A proline in a loop of photoactive yellow protein, a bacterial blue-light sensor, sat at the centre of the site we will look at today. Against it lay a 66-residue minibinder. Nothing here was tested at the bench: the structures and the effects on binding all came from a model.

The target: MNDQQPTAEALESITRMNEQQLDSLPFGAIRLDANGTILSYNHAESQLTGRDPKSVIGKNFFTDVAPCTNVQGFAGRFREGMARKQLHAIFPYRFDFKMAPRDVSVTLFYSQQTDSAWVFVREEKR

The starting binder: DEDEQLEPYRAAFRYFLEERGDLREMHRFLRNMRRNFRRYGASPRKRELYREMLRIFRELAREAAR

Structure prediction before any mutation:
Amino acid sequence: MNDQQPTAEALESITRMNEQQLDSLPFGAIRLDANGTILSYNHAESQLTGRDPKSVIGKNFFTDVAPCTNVQGFAGRFREGMARKQLHAIFPYRFDFKMAPRDVSVTLFYSQQTDSAWVFVREEKR
Amino acid sequence: DEDEQLEPYRAAFRYFLEERGDLREMHRFLRNMRRNFRRYGASPRKRELYREMLRIFRELAREAAR
């Protein structure tokens, strides 16, 4: 059975996508700057969270949009990875949005090739 | 050039095909591509790529139903 987690090669290709291409992805894709400011927020993530991309661009993911992630196990991993310029972490997480808790698989990824940081979000299957 | 613009679509589909994406993710990817044709337009080459991917998906879906 093949691994259901994205490889670094697949993720690198995703970091080169424009906004139209990101909106074709079947999972959430959020681009962040080094401080966690949202630079891109694709359609799949908008459908998952009910948030309009226009309303979240420029806001901080960890402090403003998804405060449940502002913990060592999530935001802390991001900060440590960005400090080292080396980040590829895959882990289950429960988003505690005020709308409803959701179980997801999260990938945090930093690409040195494109100098970009990402949160990828997949809903957990049963 | 146009080949460079299409490569991210090929890479994503290859991931779903070869690295054990499930058929639901492949299907959603294809549906999202088709939806985006209406919103953004699509060159003949992008449409041809979509049709090739859809054919492959349909073959896999038939085999999974066996």

That proline was the target's Pro26, and around it gathered the binder's Phe16, Glu25, Arg28 and Phe29. The binder's first helix also reached the target's Pro6, Ala10 and Gln21, while its second offered Asn32 and Asn36 to the target's Ser24. Each design mutated the binder and was compared with the best so far, which I will call the reference.

## Design 1: position 17

Leu17Lys was computed to be favorable and became the reference. Neither side chain kept in touch with the target from this spot on the first helix, so the contacts did not explain the gain.

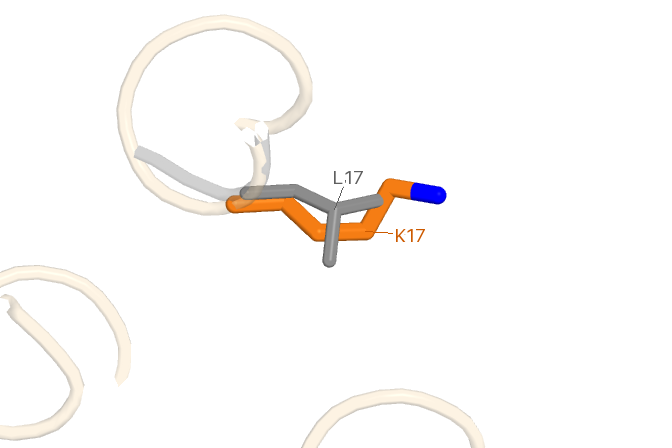
Leu17Lys has no target residue near enough to draw; in these close-ups the old side chain is gray, the new one orange and target residues blue. In every panel, a dashed line is a polar contact in that particular model; the description keeps to bonds found in a majority of the models.

## Design 2: positions 15 and 20

Tyr15Met with Arg20Leu was predicted to stabilize the complex, and both were kept. On the first helix, methionine retained tyrosine's contacts with the target's Pro6 and Ala10 and added Ile14 and Phe27, a greasy patch suited to a flexible, nonpolar chain. Leu20 lay against the target's Gln4, Gln5, Pro6 and Arg122, where arginine had found no lasting partner. The binder's Glu19 also hydrogen-bonded to the target's Thr7, side chain and backbone alike. Either mutation, or both, could have supplied the gain.

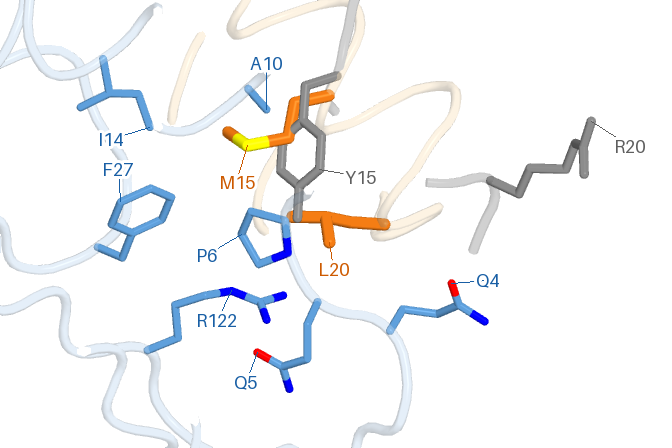
Tyr15Met and Arg20Leu, with target Gln4, Gln5, Pro6, Ala10, Ile14, Phe27 and Arg122.

## Design 3: positions 9 and 16

With Tyr9Arg and Phe16His, predicted binding was far weaker, and the reference stood. The model could no longer place the binder reliably. Tyr9 had rested on the target's Gln21, and Phe16 on its Pro26 and Phe27. Making both more polar plausibly spoiled that fit, though their shares could not be separated.

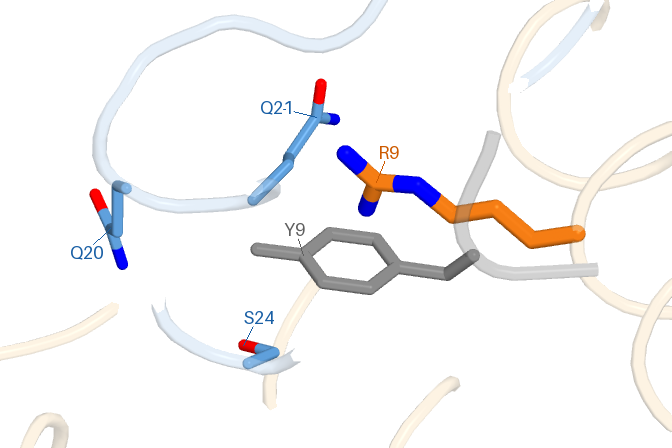
Tyr9Arg, laid onto the earlier design's pose, with target Gln20, Gln21 and Ser24.

## Design 4: positions 5 and 25

Gln5Tyr with Glu25Tyr had an essentially neutral predicted effect and was not retained. Tyr5 preserved a backbone hydrogen bond to the target's Gln21 and leaned against that residue. On the second helix, Tyr25 gave up glutamate's salt bridge to the target's Arg122, but covered Pro26, Phe27 and Arg122 and hydrogen-bonded to the Glu123 backbone. Gains and losses may have cancelled.

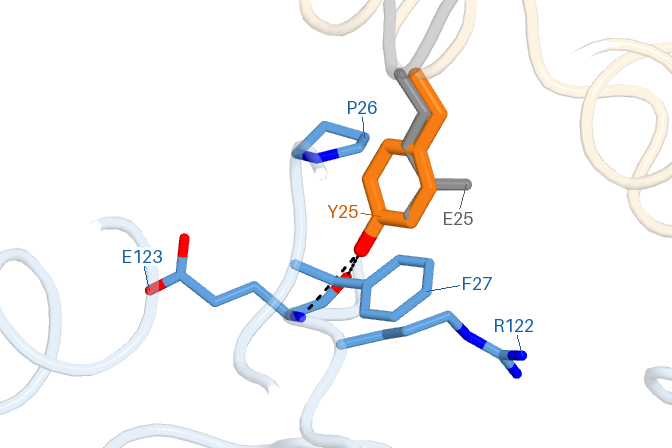
Glu25Tyr, with target Pro26, Phe27, Arg122 and Glu123.

## Design 5: positions 29 and 36

Phe29Asn with Asn36Tyr was computed to be strongly unfavorable, and we leave it behind. No dependable arrangement of the complex emerged. Phe29 had covered the target's Ser24 and Pro26, while Asn36 had hydrogen-bonded to Ser24 and the Gln20 backbone. The pair removed a nonpolar surface and put bulk in a polar spot; either might have been enough.

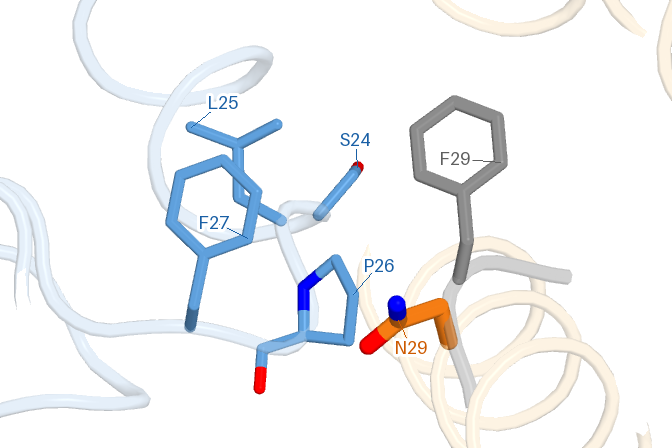
Phe29Asn, laid onto the earlier design's pose, with target Ser24, Leu25, Pro26 and Phe27.

## Design 6: positions 15 and 40

The predicted effect of Met15Ser with Tyr40His was negative, so neither was kept. His40 still met the target's Gln20, as tyrosine had. Serine, however, only grazed the target's Ala10, abandoning Pro6, Ile14 and Phe27. That uncovered patch was the likelier cause, although Met15Ser was never tried alone.

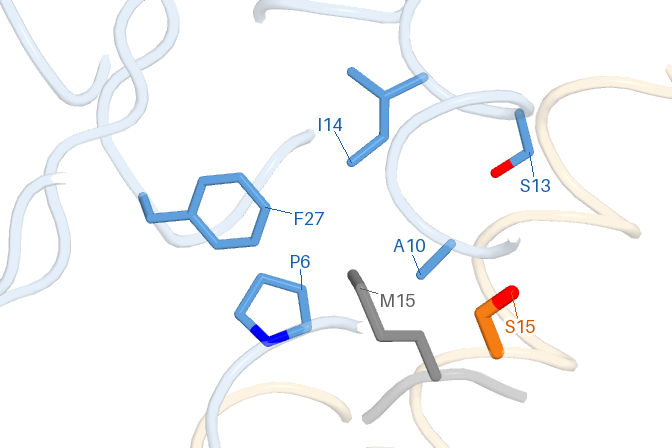
Met15Ser, with target Pro6, Ala10, Ser13, Ile14 and Phe27.

## Design 7: position 5

Gln5Thr was predicted to be harmless, with no gain to carry forward. The backbone hydrogen bond to the target's Gln21 disappeared, leaving a glancing contact. Other bonds rearranged, with the binder's Tyr9 finding target Gln20 and its Asn36 and Tyr40 finding target Asp23, which perhaps compensated.

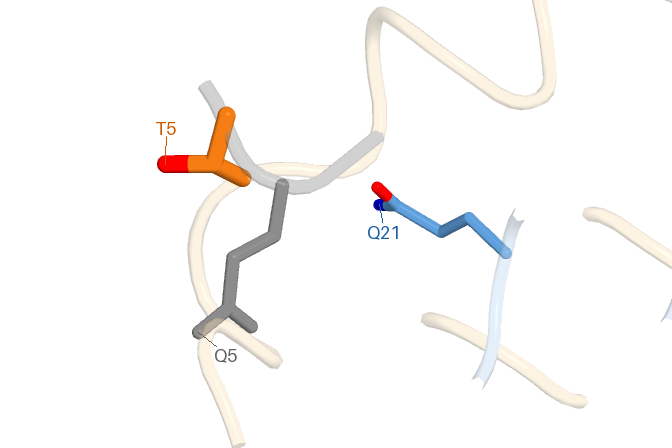
Gln5Thr, with target Gln21.

## Design 8: positions 22 and 25

Asp22Asn and Glu25Leu together made predicted binding stronger and gave us a new reference. In the binder's loop, Asp22 had brushed the target's Arg122 and Lys125; asparagine had no regular partner. Leu25 stayed against the target's Pro26 but could form no salt bridge with Arg122. Leucine suits a proline ring, yet contacts were lost overall, so they offered no clear explanation.

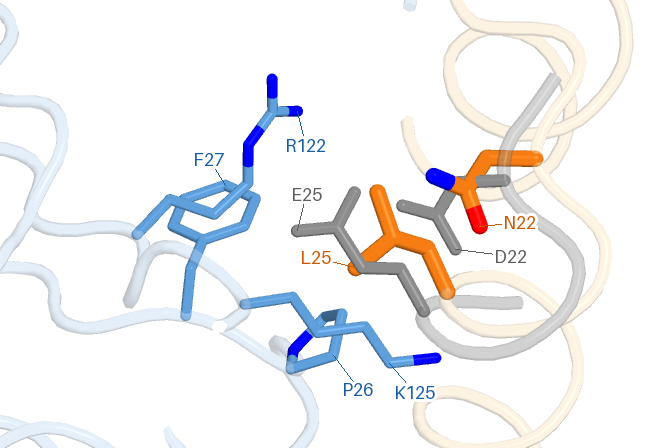
Glu25Leu and Asp22Asn, with target Pro26, Phe27, Arg122 and Lys125.

## Design 9: position 8

Pro8Leu was predicted to be helpful and joined the reference. Proline had touched the target's Met17 and Gln21. Leucine reached Ser13 and Arg16 along with Met17, while the binder's Gln5 settled against target Gln21. The longer nonpolar chain probably fitted this surface better, and removing a proline may also have steadied the first helix.

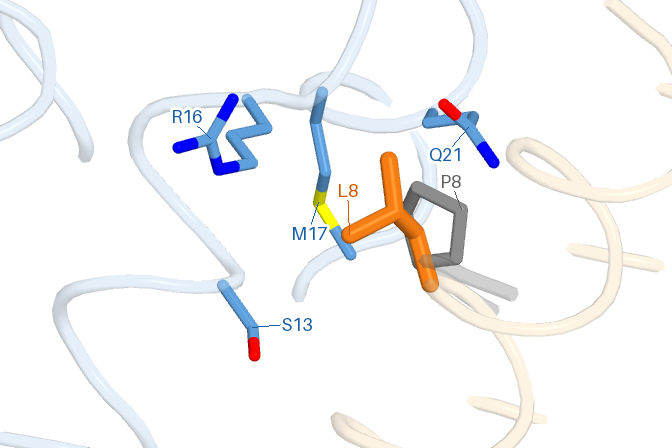
Pro8Leu, with target Ser13, Arg16, Met17 and Gln21.

## Design 10: position 32

Asn32Asp was predicted to destabilize the complex severely and was dropped. The binder's placement became uncertain. From the second helix, asparagine had hydrogen-bonded to the backbone of the target's Ser24 and Leu25. Aspartate has nearly the same shape, but it is charged and cannot donate a hydrogen bond, which suggested that the amide itself mattered.

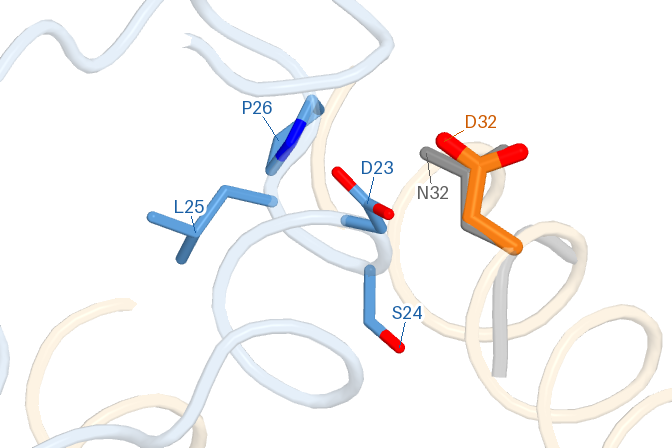
Asn32Asp, laid onto the earlier design's pose, with target Asp23, Ser24, Leu25 and Pro26.

## Design 11: position 25

Leu25Glu left predicted binding about where it was, so leucine stayed. In this reference, leucine touched the target's Pro26 and Arg122; glutamate kept the first contact and restored the salt bridge to the second. The two seemed interchangeable here, which cautions us against crediting leucine alone for design 8.

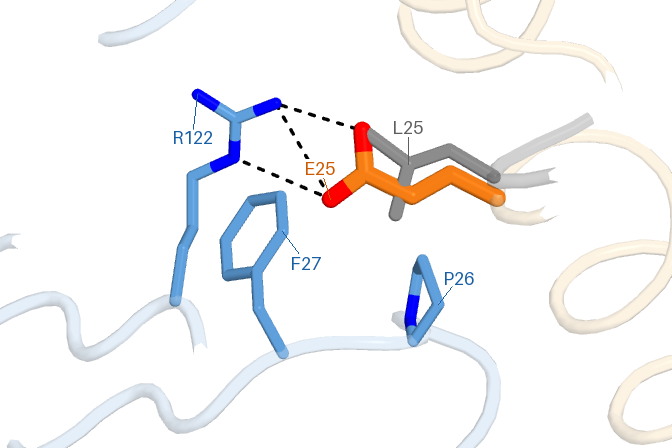
Leu25Glu, with target Pro26, Phe27 and Arg122.

## Design 12: position 16

Phe16Met was computed to be roughly neutral and was not adopted. Methionine held on to the target's Pro26 but lost Phe27. The binder's Met15 also slipped off target Ile14, while its Leu20 gained target Arg122. Apparently a sizeable nonpolar chain could serve here without an aromatic ring.

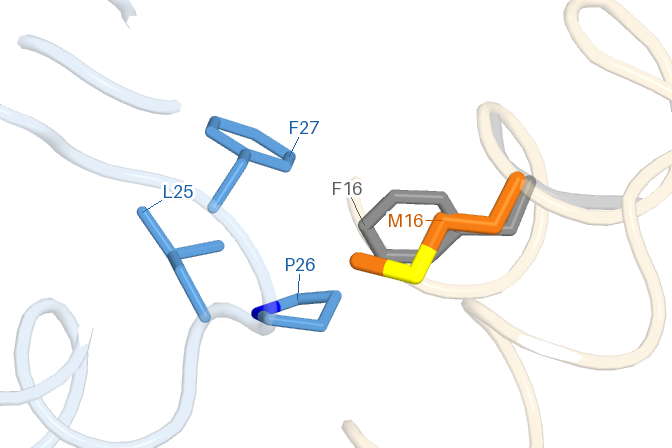
Phe16Met, with target Leu25, Pro26 and Phe27.

## Design 13: position 32

For Asn32Tyr, the predicted effect was strongly negative, and asparagine remained. Tyrosine spread across the target's Ser24, Pro26 and His43, but the hydrogen bonds to the Ser24 and Leu25 backbone were gone. As with aspartate, losing the amide looked costly, and extra surface contact did not make up for it.

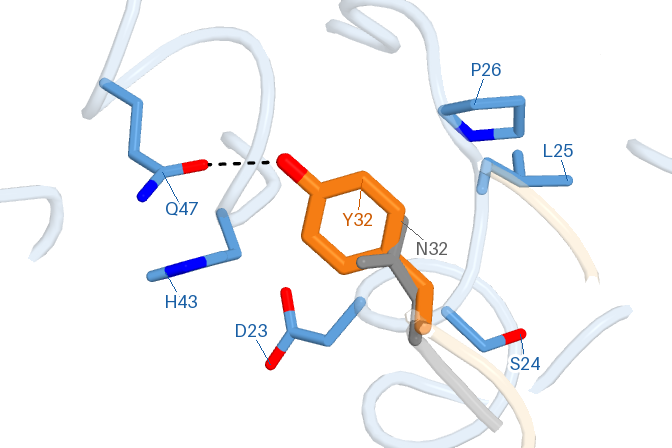
Asn32Tyr, with target Asp23, Ser24, Leu25, Pro26, His43 and Gln47.

## Design 14: position 35

Arg35Ile made little difference to predicted binding, and the reference was unchanged. Arginine had reached from the second helix to hydrogen-bond with the backbone of the target's Asp23; isoleucine made no persistent contact. That bond seemed dispensable, perhaps because a long, flexible chain pays a price for being held still.

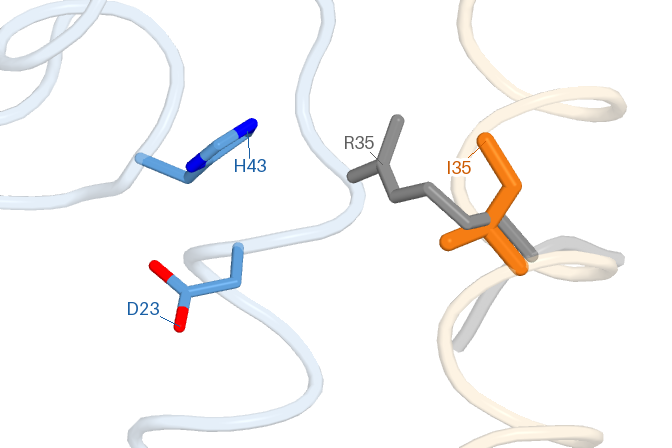
Arg35Ile, with target Asp23 and His43.

## Design 15: position 11

Ala11Gln was predicted to be neither helpful nor harmful, so it went no further. Alanine, on the first helix, had just skimmed the target's Ser13, and glutamine made fuller contact with it. There was room for a longer chain, but this small polar partner apparently offered little reward.

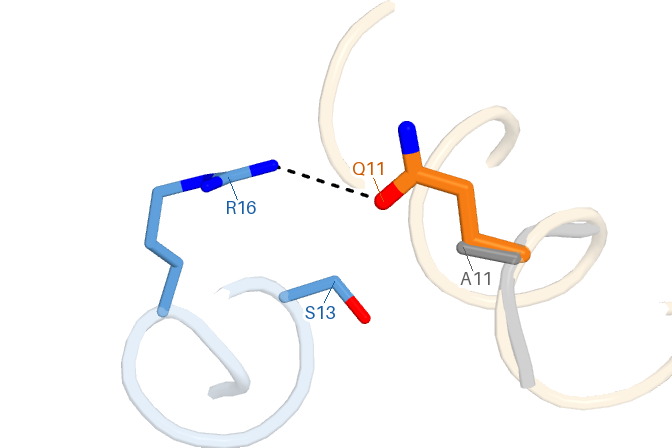
Ala11Gln, with target Ser13 and Arg16.

## Design 16: positions 25 and 33

Leu25Gln with Met33Asn was computed to be highly unfavorable and was discarded. The model found no convincing way to seat the binder. Leu25 had met the target's Pro26 and Arg122, while Met33 had only lightly touched its Ser24. Since position 25 had accepted glutamate, suspicion fell on Met33Asn, which may have disturbed the binder's own helix. No design isolated it.

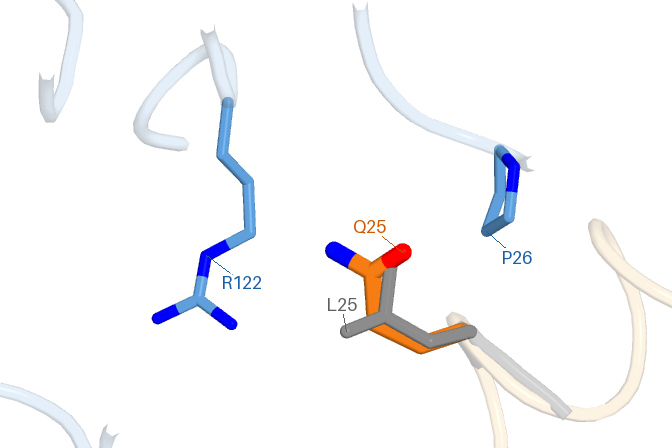
Leu25Gln, laid onto the earlier design's pose, with target Pro26 and Arg122.

## Design 17: positions 5 and 12

Predicted binding was much weaker with Gln5Tyr and Ala12Met, and both were set aside. Tyr5 kept glutamine's contacts with the target's Gln21. Ala12 had scarcely reached the target's Met17, whereas methionine pushed in among Ala10, Ile14, Met17 and Leu25. Meanwhile, the binder's Met15 lost target Ile14, and its Asn36 lost a bond to the target's Asp23 backbone. Tyr5 had appeared in a neutral pair earlier, so crowding at position 12 was the more plausible, though unproven, cause.

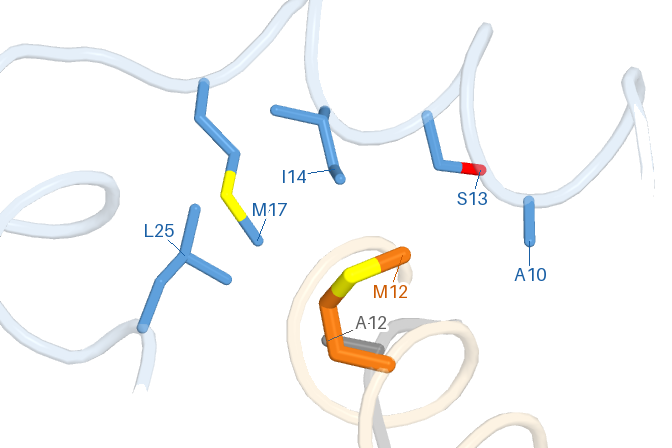
Ala12Met, with target Ala10, Ser13, Ile14, Met17 and Leu25.

## Design 18: positions 25 and 32

Leu25Val with Asn32Leu was predicted to be harmful and was not kept. The shorter valine lost the target's Arg122 and hardly reached Pro26. Leu32 still lay against the target's Ser24 but could not hydrogen-bond to the loop backbone. Both could have contributed. The decline was milder than with aspartate or tyrosine at 32, possibly because leucine brought neither charge nor a large ring.

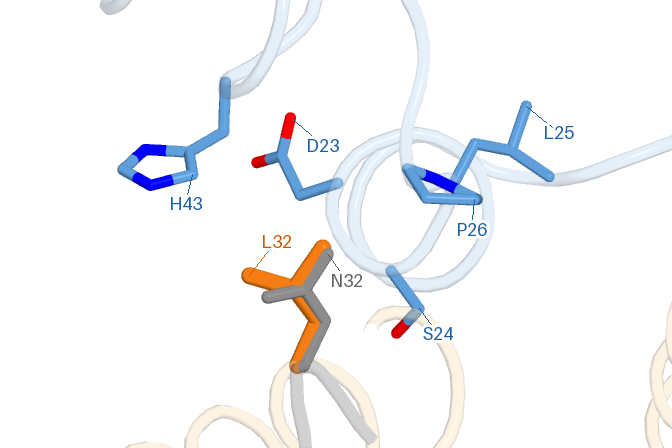
Asn32Leu, with target Asp23, Ser24, Leu25, Pro26 and His43.

## Design 19: position 35

Arg35Phe had no appreciable predicted effect, and arginine stayed. Like isoleucine, phenylalanine gave up the bond to the target's Asp23 backbone and found no stable contact in its place, again suggesting that little depended on this position.

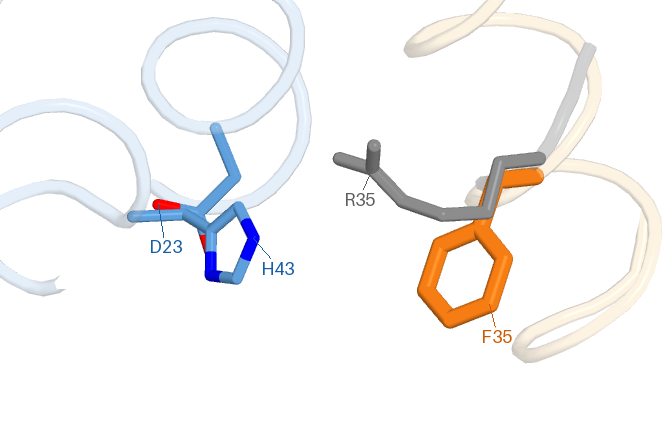
Arg35Phe, with target Asp23 and His43.

## What this target wants

The best binder was design 9, carrying Pro8Leu, Tyr15Met, Leu17Lys, Arg20Leu, Asp22Asn and Glu25Leu. Its interface was modelled with confidence, and its predicted binding was far stronger than that of the starting binder.

Its sequence: DEDEQLELYRAAFRMFKEELGNLRLMHRFLRNMRRNFRRYGASPRKRELYREMLRIFRELAREAAR

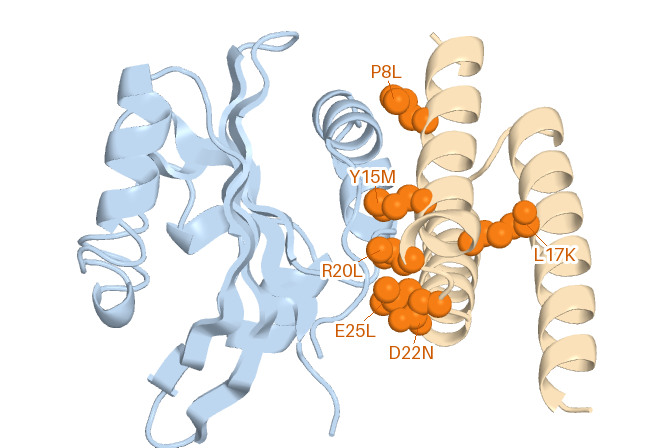
The whole final complex, with the target pale blue, the binder pale orange and side chains that differ from the start as orange spheres.

So what should you take away? Most clearly, the predictions favored asparagine at binder position 32, bonded to the backbone of the target's Ser24 and Leu25. Every design that replaced it fared worse.

They also favored nonpolar side chains along the first helix: leucine at 8 against the target's Ser13, Arg16 and Met17, methionine at 15 over its Pro6, Ala10, Ile14 and Phe27, and leucine at 20 near its Pro6, although those last two mutations arrived together. The target's Pro26 was covered by phenylalanine or methionine at 16, leucine or glutamate at 25, and Arg28 and Phe29. Positions 5, 11 and 35 tolerated the single mutations tried.

The predictions argued against charge or bulk in place of the binder's Asn32. On the softer evidence of paired mutations, they also discouraged enlarging Ala12, shrinking Met15, making Phe16, Phe29 or Met33 polar, and replacing Tyr9 with arginine or Asn36 with tyrosine.